Scientist: What stands out at this site on the PUA domain-containing protein from unclassified Candidatus Bathyarchaeota?

Colleague: A phenylalanine on one of the target's helices, within reach of both helices of a 63-residue minibinder.

Scientist: The target sequence is: MKILAKAEAINSFAKLFDAELNLDERFVVKRANRYFLLNRELKELAKACEKWLYVGTYLGKVKGGEFHPSFPLLFMIAEKAKNKITVDDKSAWLFVCGRDLFKEGILKIEGSRRKGDYTLVFNRYGECLGYGQIVKDLEKLKGGFAVKNLLDIGDFLRRERPRSSRSLKF

The starting binder is: EPFLKEIFELAVSRYSGVDVEDDDDLFELLFFAAMTGSSSLSSKKTEVIFFDDKGQFAVLIKN

Structure prediction before any mutation:
Amino acid sequence: MKILAKAEAINSFAKLFDAELNLDERFVVKRANRYFLLNRELKELAKACEKWLYVGTYLGKVKGGEFHPSFPLLFMIAEKAKNKITVDDKSAWLFVCGRDLFKEGILKIEGSRRKGDYTLVFNRYGECLGYGQIVKDLEKLKGGFAVKNLLDIGDFLRRERPRSSRSLKF
Amino acid sequence: EPFLKEIFELAVSRYSGVDVEDDDDLFELLFFAAMTGSSSLSSKKTEVIFFDDKGQFAVLIKN
């Protein structure tokens, strides 16, 4: 059995957005199903102390055969991605509330406009809010449902609250 | 102005004073806390060491 290159999984995910990350395999660490990006200093510290829970930048995890990115990784991808859409203020708010994007709220489309392709979602100030999947060819779409919300930063505001302080164990 | 920073602050504040159960949530919340200058997140078993201005850090398992 051959172990896949750790950086390849991350770089392949970035390519969905037409982004060439080219992460260095020497600095990508996999622990169980989770991926981290280290710098040289943190890599040396990780070798010296085996009792690390977390080092560097969390990139994401593989679960059910699928890669699930972290927001730190999405922000790294945002710096290099060619597939981007920019939305108006109302649509940005609705998107971070978990709603899909409608064509009427899209201010700018960069890169792919093709059904099935992935794109990053930005507010008009250039901040990446998450990503989605184009549901119809945007060139021909006159209005309505345009991009399915696959991940948005507002999810952390909607998640069920952790148990009370009485539930200190699990 | 900084739309994301307000979201980061709100997300971190939801977990203030409680242990974060899910390791993935902890890892992302630690990043959000670093981006806002917050240190309100913790675990009984861990100590966070903030390492640089890129938001990289280490979490040690306390003895």

How does it sit?

Colleague: Its helices meet that residue, Phe156, and the target's Phe75, Ile153 and Leu157, while its second strand pairs with the target's Leu53 to Gly56. All structures and changes in binding here are computed from modelled interfaces, and none is measured.

Scientist: Take p.Phe32Trp/p.Phe57His. The binder's Phe32 rests against the target's Ile153 and Phe156, while Phe57 touches Tyr54 and shares a backbone hydrogen bond with Gly56.

Colleague: The mutant is predicted to bind about as tightly, so the starting design remains the parent. Trp32 keeps Phe156 but loses Ile153, and His57 only grazes its neighbours. New contacts from the binder's Asp23 and Phe31 may offset those losses.

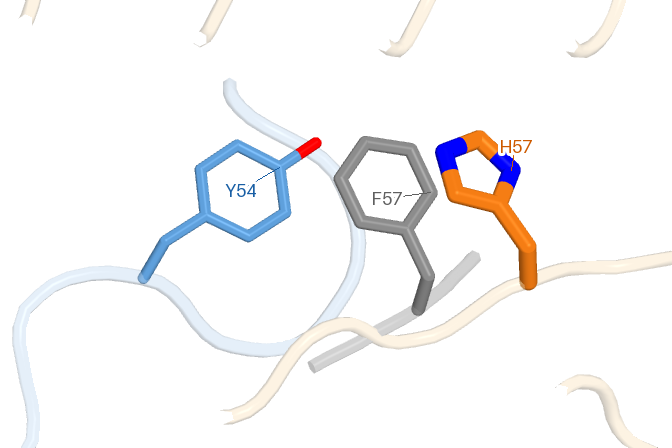
The p.Phe57His mutation beside the target's Tyr54, with the old side chain gray, the new one orange and target residues blue. The close-ups each come from a single predicted structure, whose polar contacts are dashed; the text goes by what most predictions agree on, which may be fewer bonds.

Scientist: What about p.Leu4Phe/p.Arg14Trp? Leu4 lies against the target's Phe75, Glu127 and Ile153, and Arg14 hydrogen-bonds to the backbone of Phe156, Leu157 and Arg159.

Colleague: That pair is predicted to bind more weakly and is dropped. The model cannot place the binder reliably. Phenylalanine might crowd the leucine's niche, or tryptophan might fail to replace arginine's hydrogen bonds, but the effects cannot be separated.

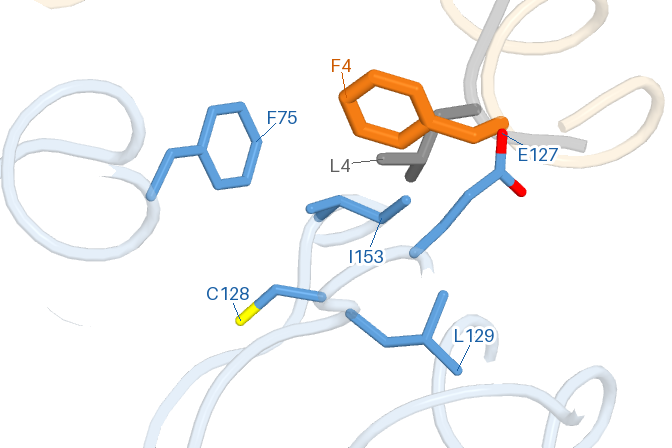
The p.Leu4Phe mutation among the target's Phe75, Glu127, Leu129 and Ile153.

Scientist: And p.Asp24Trp/p.Lys44Ile? Asp24 forms salt bridges with the target's Arg34 and Lys61, while Lys44, in a binder loop, has no lasting contact.

Colleague: It is predicted to bind more weakly, with an uncertain pose, so the parent stays. Replacing a carboxylate between two positive charges with a bulky neutral ring is a plausible cause, though Ile44 could contribute.

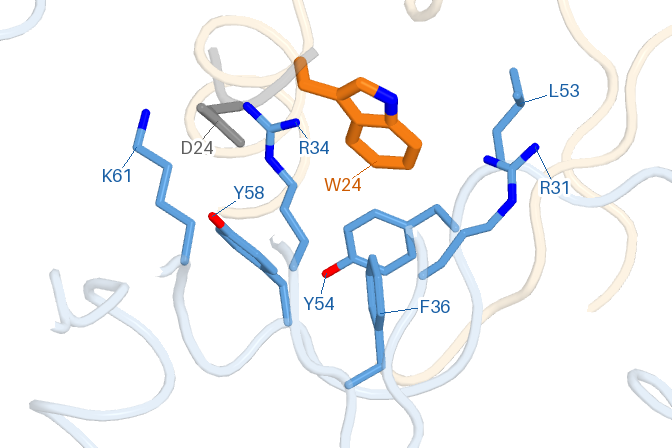
The p.Asp24Trp mutation near the target's Arg34, Tyr58 and Lys61.

Scientist: In the loop after the binder's first helix, Val18 just brushes the target's Arg163. What does p.Val18Phe do?

Colleague: Predicted binding is essentially unchanged, and valine stays. Phe18 merely skims the target's Leu168, so the larger ring apparently finds no pocket to fill.

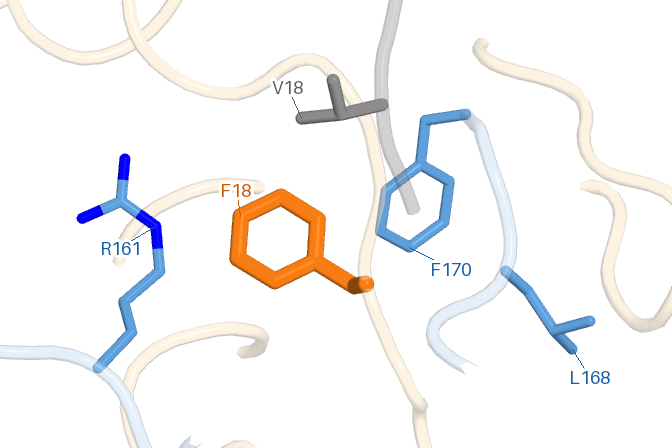
The p.Val18Phe mutation near the target's Arg161, Leu168 and Phe170, with the old binder overlaid on the new pose.

Scientist: How does p.Arg14Lys fare? It changes the arginine that bonds to the target's backbone and leans on Leu157.

Colleague: It is predicted to bind about equally well and is not kept. Lys14 still hydrogen-bonds to the backbone of Leu157 and Arg159. Either positive side chain can probably serve the carbonyls exposed at the end of that target helix.

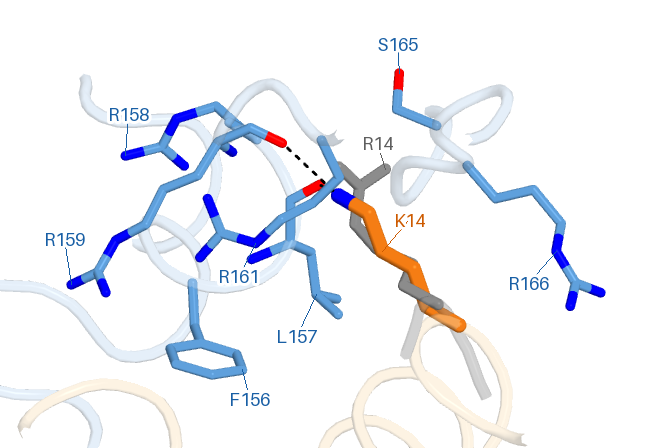
The p.Arg14Lys mutation beside the target's Phe156, Leu157 and Arg159.

Scientist: On the binder's second strand, Leu60 lies against the target's Trp52. What happens with p.Leu60Ile?

Colleague: The prediction hardly moves, and neither does the parent. Ile60 retains Trp52 and also reaches the target's Cys49. The two side chains are alike in size and greasiness, which may make them interchangeable here.

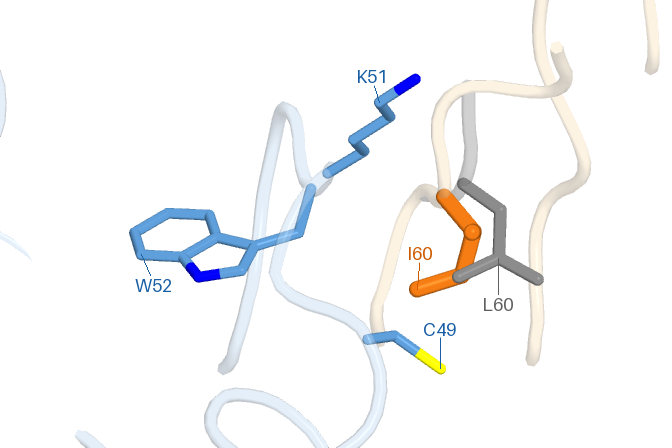
The p.Leu60Ile mutation beside the target's Cys49, Lys51 and Trp52.

Scientist: What of p.Asp19Trp? That loop aspartate makes only glancing contact with the target's Pro162 and Leu168.

Colleague: Binding is predicted to stay level, so it is set aside. Trp19 meets Ser165, Ser167 and Lys169 in the target's tail, while the binder's Glu28 loses several contacts. Touching a polar, possibly mobile tail may be worth little.

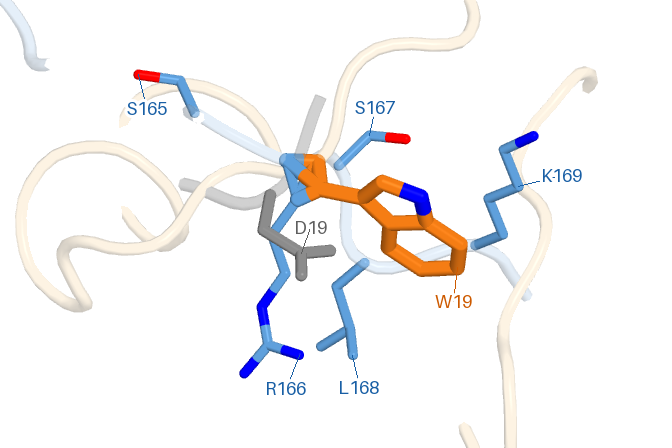
The p.Asp19Trp mutation near the target's Ser165, Ser167 and Lys169.

Scientist: Consider p.Glu28Asn, in the second helix. Glu28 touches the target's Tyr58, Ser70 and Phe156 and hydrogen-bonds to the backbone of Phe71.

Colleague: This mutant is predicted to bind more tightly and becomes the parent. Asn28 keeps the Phe156 contact, the binder's Phe32 gains Phe71, and its Asp23 hydrogen-bonds to Tyr54, though some strand contacts fade. A shorter, neutral amide is probably easier to bury among aromatic rings than a carboxylate, which is costly to strip of water.

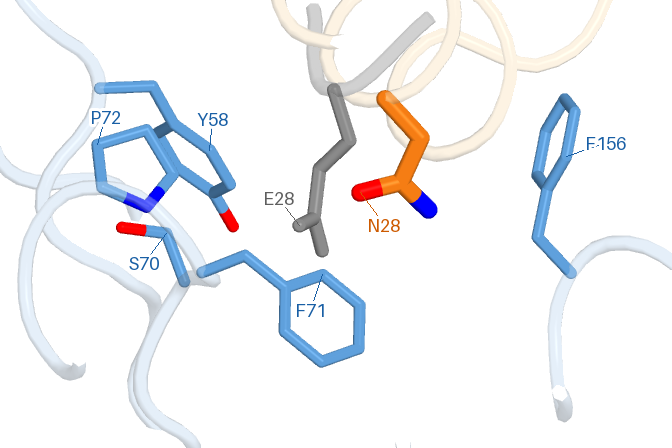
The p.Glu28Asn mutation among the target's Tyr58, Ser70, Phe71 and Phe156.

Scientist: In this parent, Phe57 touches the target's Phe36 and still pairs with Gly56. What follows from p.Phe57Gln?

Colleague: No real difference in predicted binding, so phenylalanine remains. Gln57 gives up Phe36 but preserves the backbone bond to Gly56. Together with the histidine mutant, that suggests the phenyl ring is dispensable.

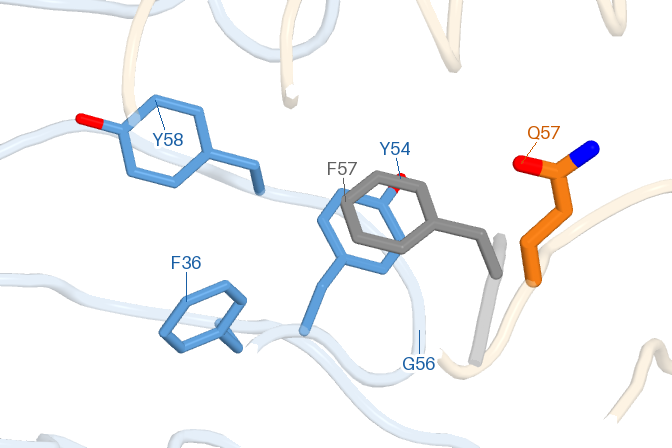
The p.Phe57Gln mutation near the target's Phe36, Tyr54 and Gly56.

Scientist: And p.Phe50Leu, on the first strand, where Phe50 meets the target's Leu42?

Colleague: It is predicted to bind much as the parent does and is not carried forward. Leu50 makes no persistent contact with the target, so touching Leu42 from here seems to add little.

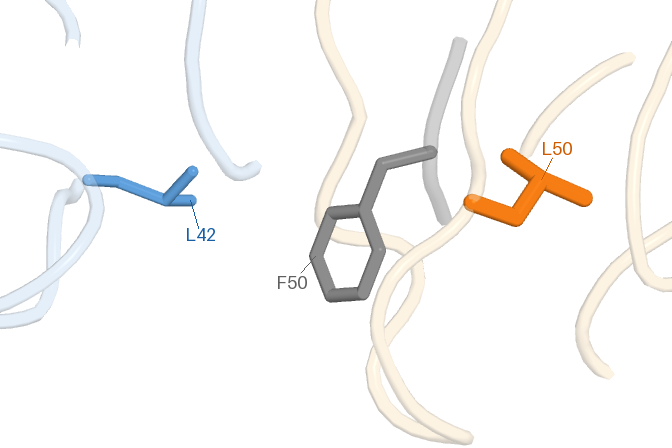
The p.Phe50Leu mutation beside the target's Leu42.

Scientist: What about p.Asp23Ile/p.Ile49Lys? Asp23 has its hydrogen bond to the target's Tyr54, and Ile49 sits against Trp52.

Colleague: The combination is predicted to bind more weakly and is discarded. Ile23 touches Leu53 but cannot supply that hydrogen bond. Lys49 leaves Trp52, as does the binder's Ala58. Thinner cover over the tryptophan could explain the result, but neither mutation is isolated.

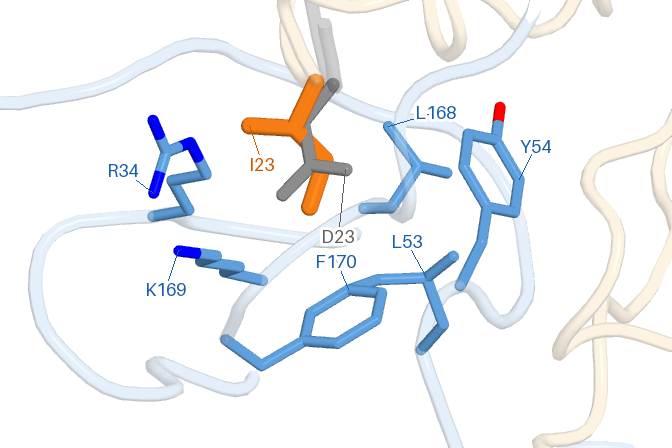
The p.Asp23Ile mutation near the target's Arg34, Leu53 and Tyr54.

Scientist: The binder's Leu29 rests on the target's Phe156. How does p.Leu29Glu do?

Colleague: It is predicted to bind far more weakly, so leucine stays. No dependable pose emerges. A charge in place of hydrocarbon probably spoils the nonpolar surface around Phe156, and it might also disturb the binder's fold.

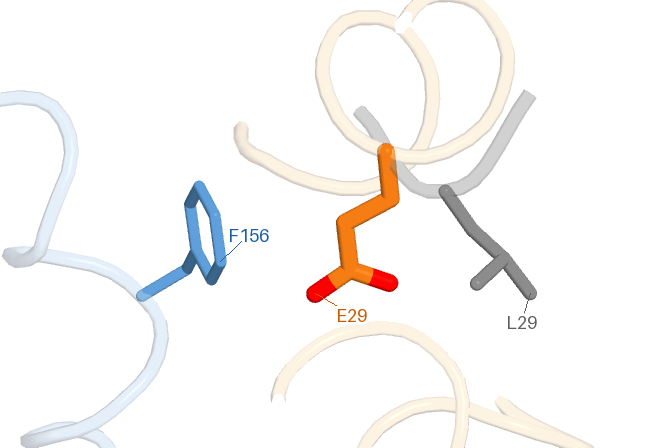
The p.Leu29Glu mutation beside the target's Phe156.

Scientist: And p.Tyr15Arg? Tyr15, in the first helix, contacts the target's Phe156 and Arg161.

Colleague: Here the binder is predicted to bind far more weakly, and the parent stands. With no trustworthy pose, I can only infer why: arginine removes an aromatic partner for Phe156 and brings positive charge toward Arg161.

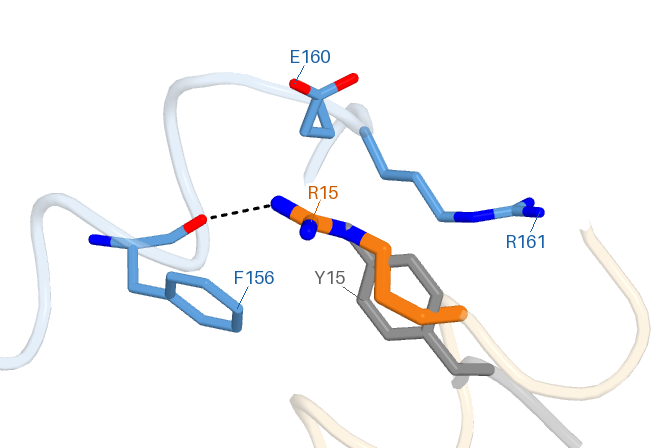
The p.Tyr15Arg mutation near the target's Phe156, Glu160 and Arg161.

Scientist: Near the binder's amino terminus, Pro2 scarcely reaches the target's Glu127. What does p.Pro2Ser bring?

Colleague: The mutant is predicted to bind more tightly and takes over as parent. Ser2 hydrogen-bonds to Glu127, although the binder's Leu4 loses its backbone bond to that residue and Val59 loses one to Leu53. Serine offers a hydroxyl and a backbone NH, both absent from proline, which likely suits the carboxylate.

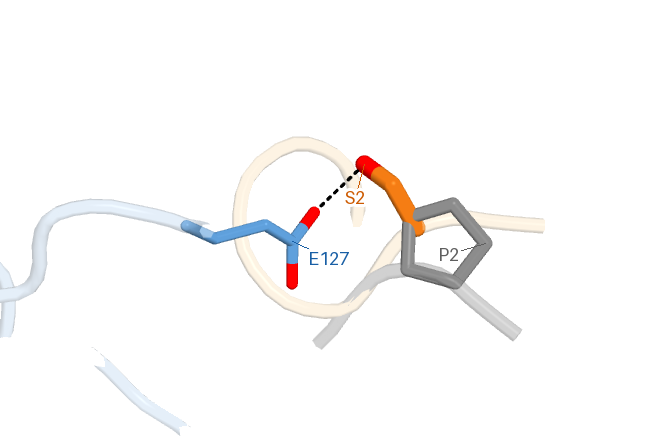
The p.Pro2Ser mutation beside the target's Glu127.

Scientist: What happens with p.Val59Ala? Val59 pairs backbone to backbone with the target's Tyr54.

Colleague: It is predicted to bind more weakly, so valine is retained. Ala59 only brushes Tyr54 and Val55, and the backbone bond disappears. Branched valine favors a strand more than alanine does, so it may hold this segment in shape for pairing.

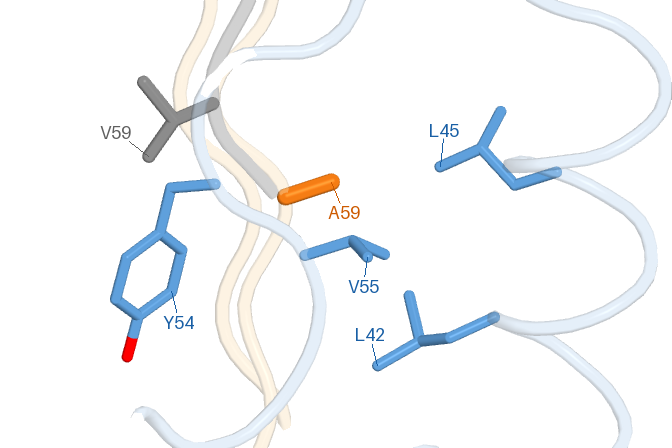
The p.Val59Ala mutation near the target's Tyr54 and Val55, with the old binder overlaid on the new pose.

Scientist: And p.Leu60Ala/p.Ile61Glu, along the same strand? Leu60 lies on the target's Trp52, and Ile61 on Tyr54.

Colleague: This pair is predicted to bind far more tightly and becomes the parent. Ala60 makes only light contact, and Glu61 rests against Leu53. The binder's Phe50 now reaches Trp52, and Phe57 gains Phe36 and Tyr54. The sheet may settle better with less bulk, or glutamate may suit the nearby Lys51, though no salt bridge appears. The contacts don't fully explain so large a gain, and neither mutation can take the credit alone.

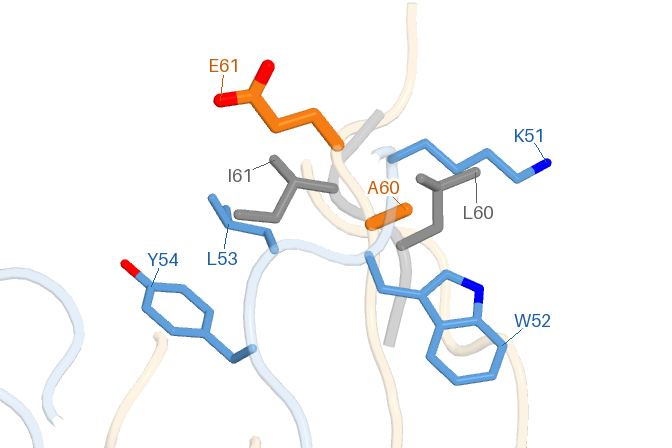
The p.Leu60Ala/p.Ile61Glu mutations beside the target's Lys51, Trp52, Leu53 and Tyr54.

Scientist: Which design comes out best overall?

Colleague: That one, carrying p.Pro2Ser/p.Glu28Asn/p.Leu60Ala/p.Ile61Glu. It is predicted to bind far more tightly than the starting design, with a confidently modelled interface. Its sequence is: ESFLKEIFELAVSRYSGVDVEDDDDLFNLLFFAAMTGSSSLSSKKTEVIFFDDKGQFAVAEKN

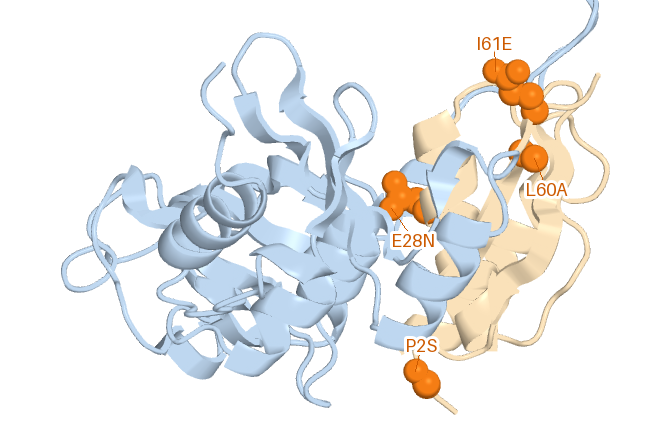
The whole final complex, with the target pale blue, the binder pale orange and side chains that differ from the start as orange spheres.

Scientist: So what does this target want from a binder?

Colleague: The predictions favor a largely nonpolar surround for the target's Phe156: aromatic Tyr15 and aliphatic Leu29, alongside Phe32, with a short neutral amide at binder position 28. The binder's Phe3, Leu4, Ile7, Phe8 and Phe31 cover further hydrophobic surface, including the target's Phe75, Trp93 and Ile153, though none is changed on its own.

For polar contacts, they favor a hydrogen-bond donor at binder position 2 for the target's Glu127, arginine or lysine at 14 for the backbone around Leu157, and probably aspartate at 24 for Arg34 and Lys61. Along the target's strand, they favor valine at binder position 59, followed by alanine and glutamate together, with the target's Trp52 kept covered.

They argue against glutamate at binder positions 28 or 29, arginine at 15 and alanine at 59. Large rings at loop positions 18 and 19 bring no predicted benefit.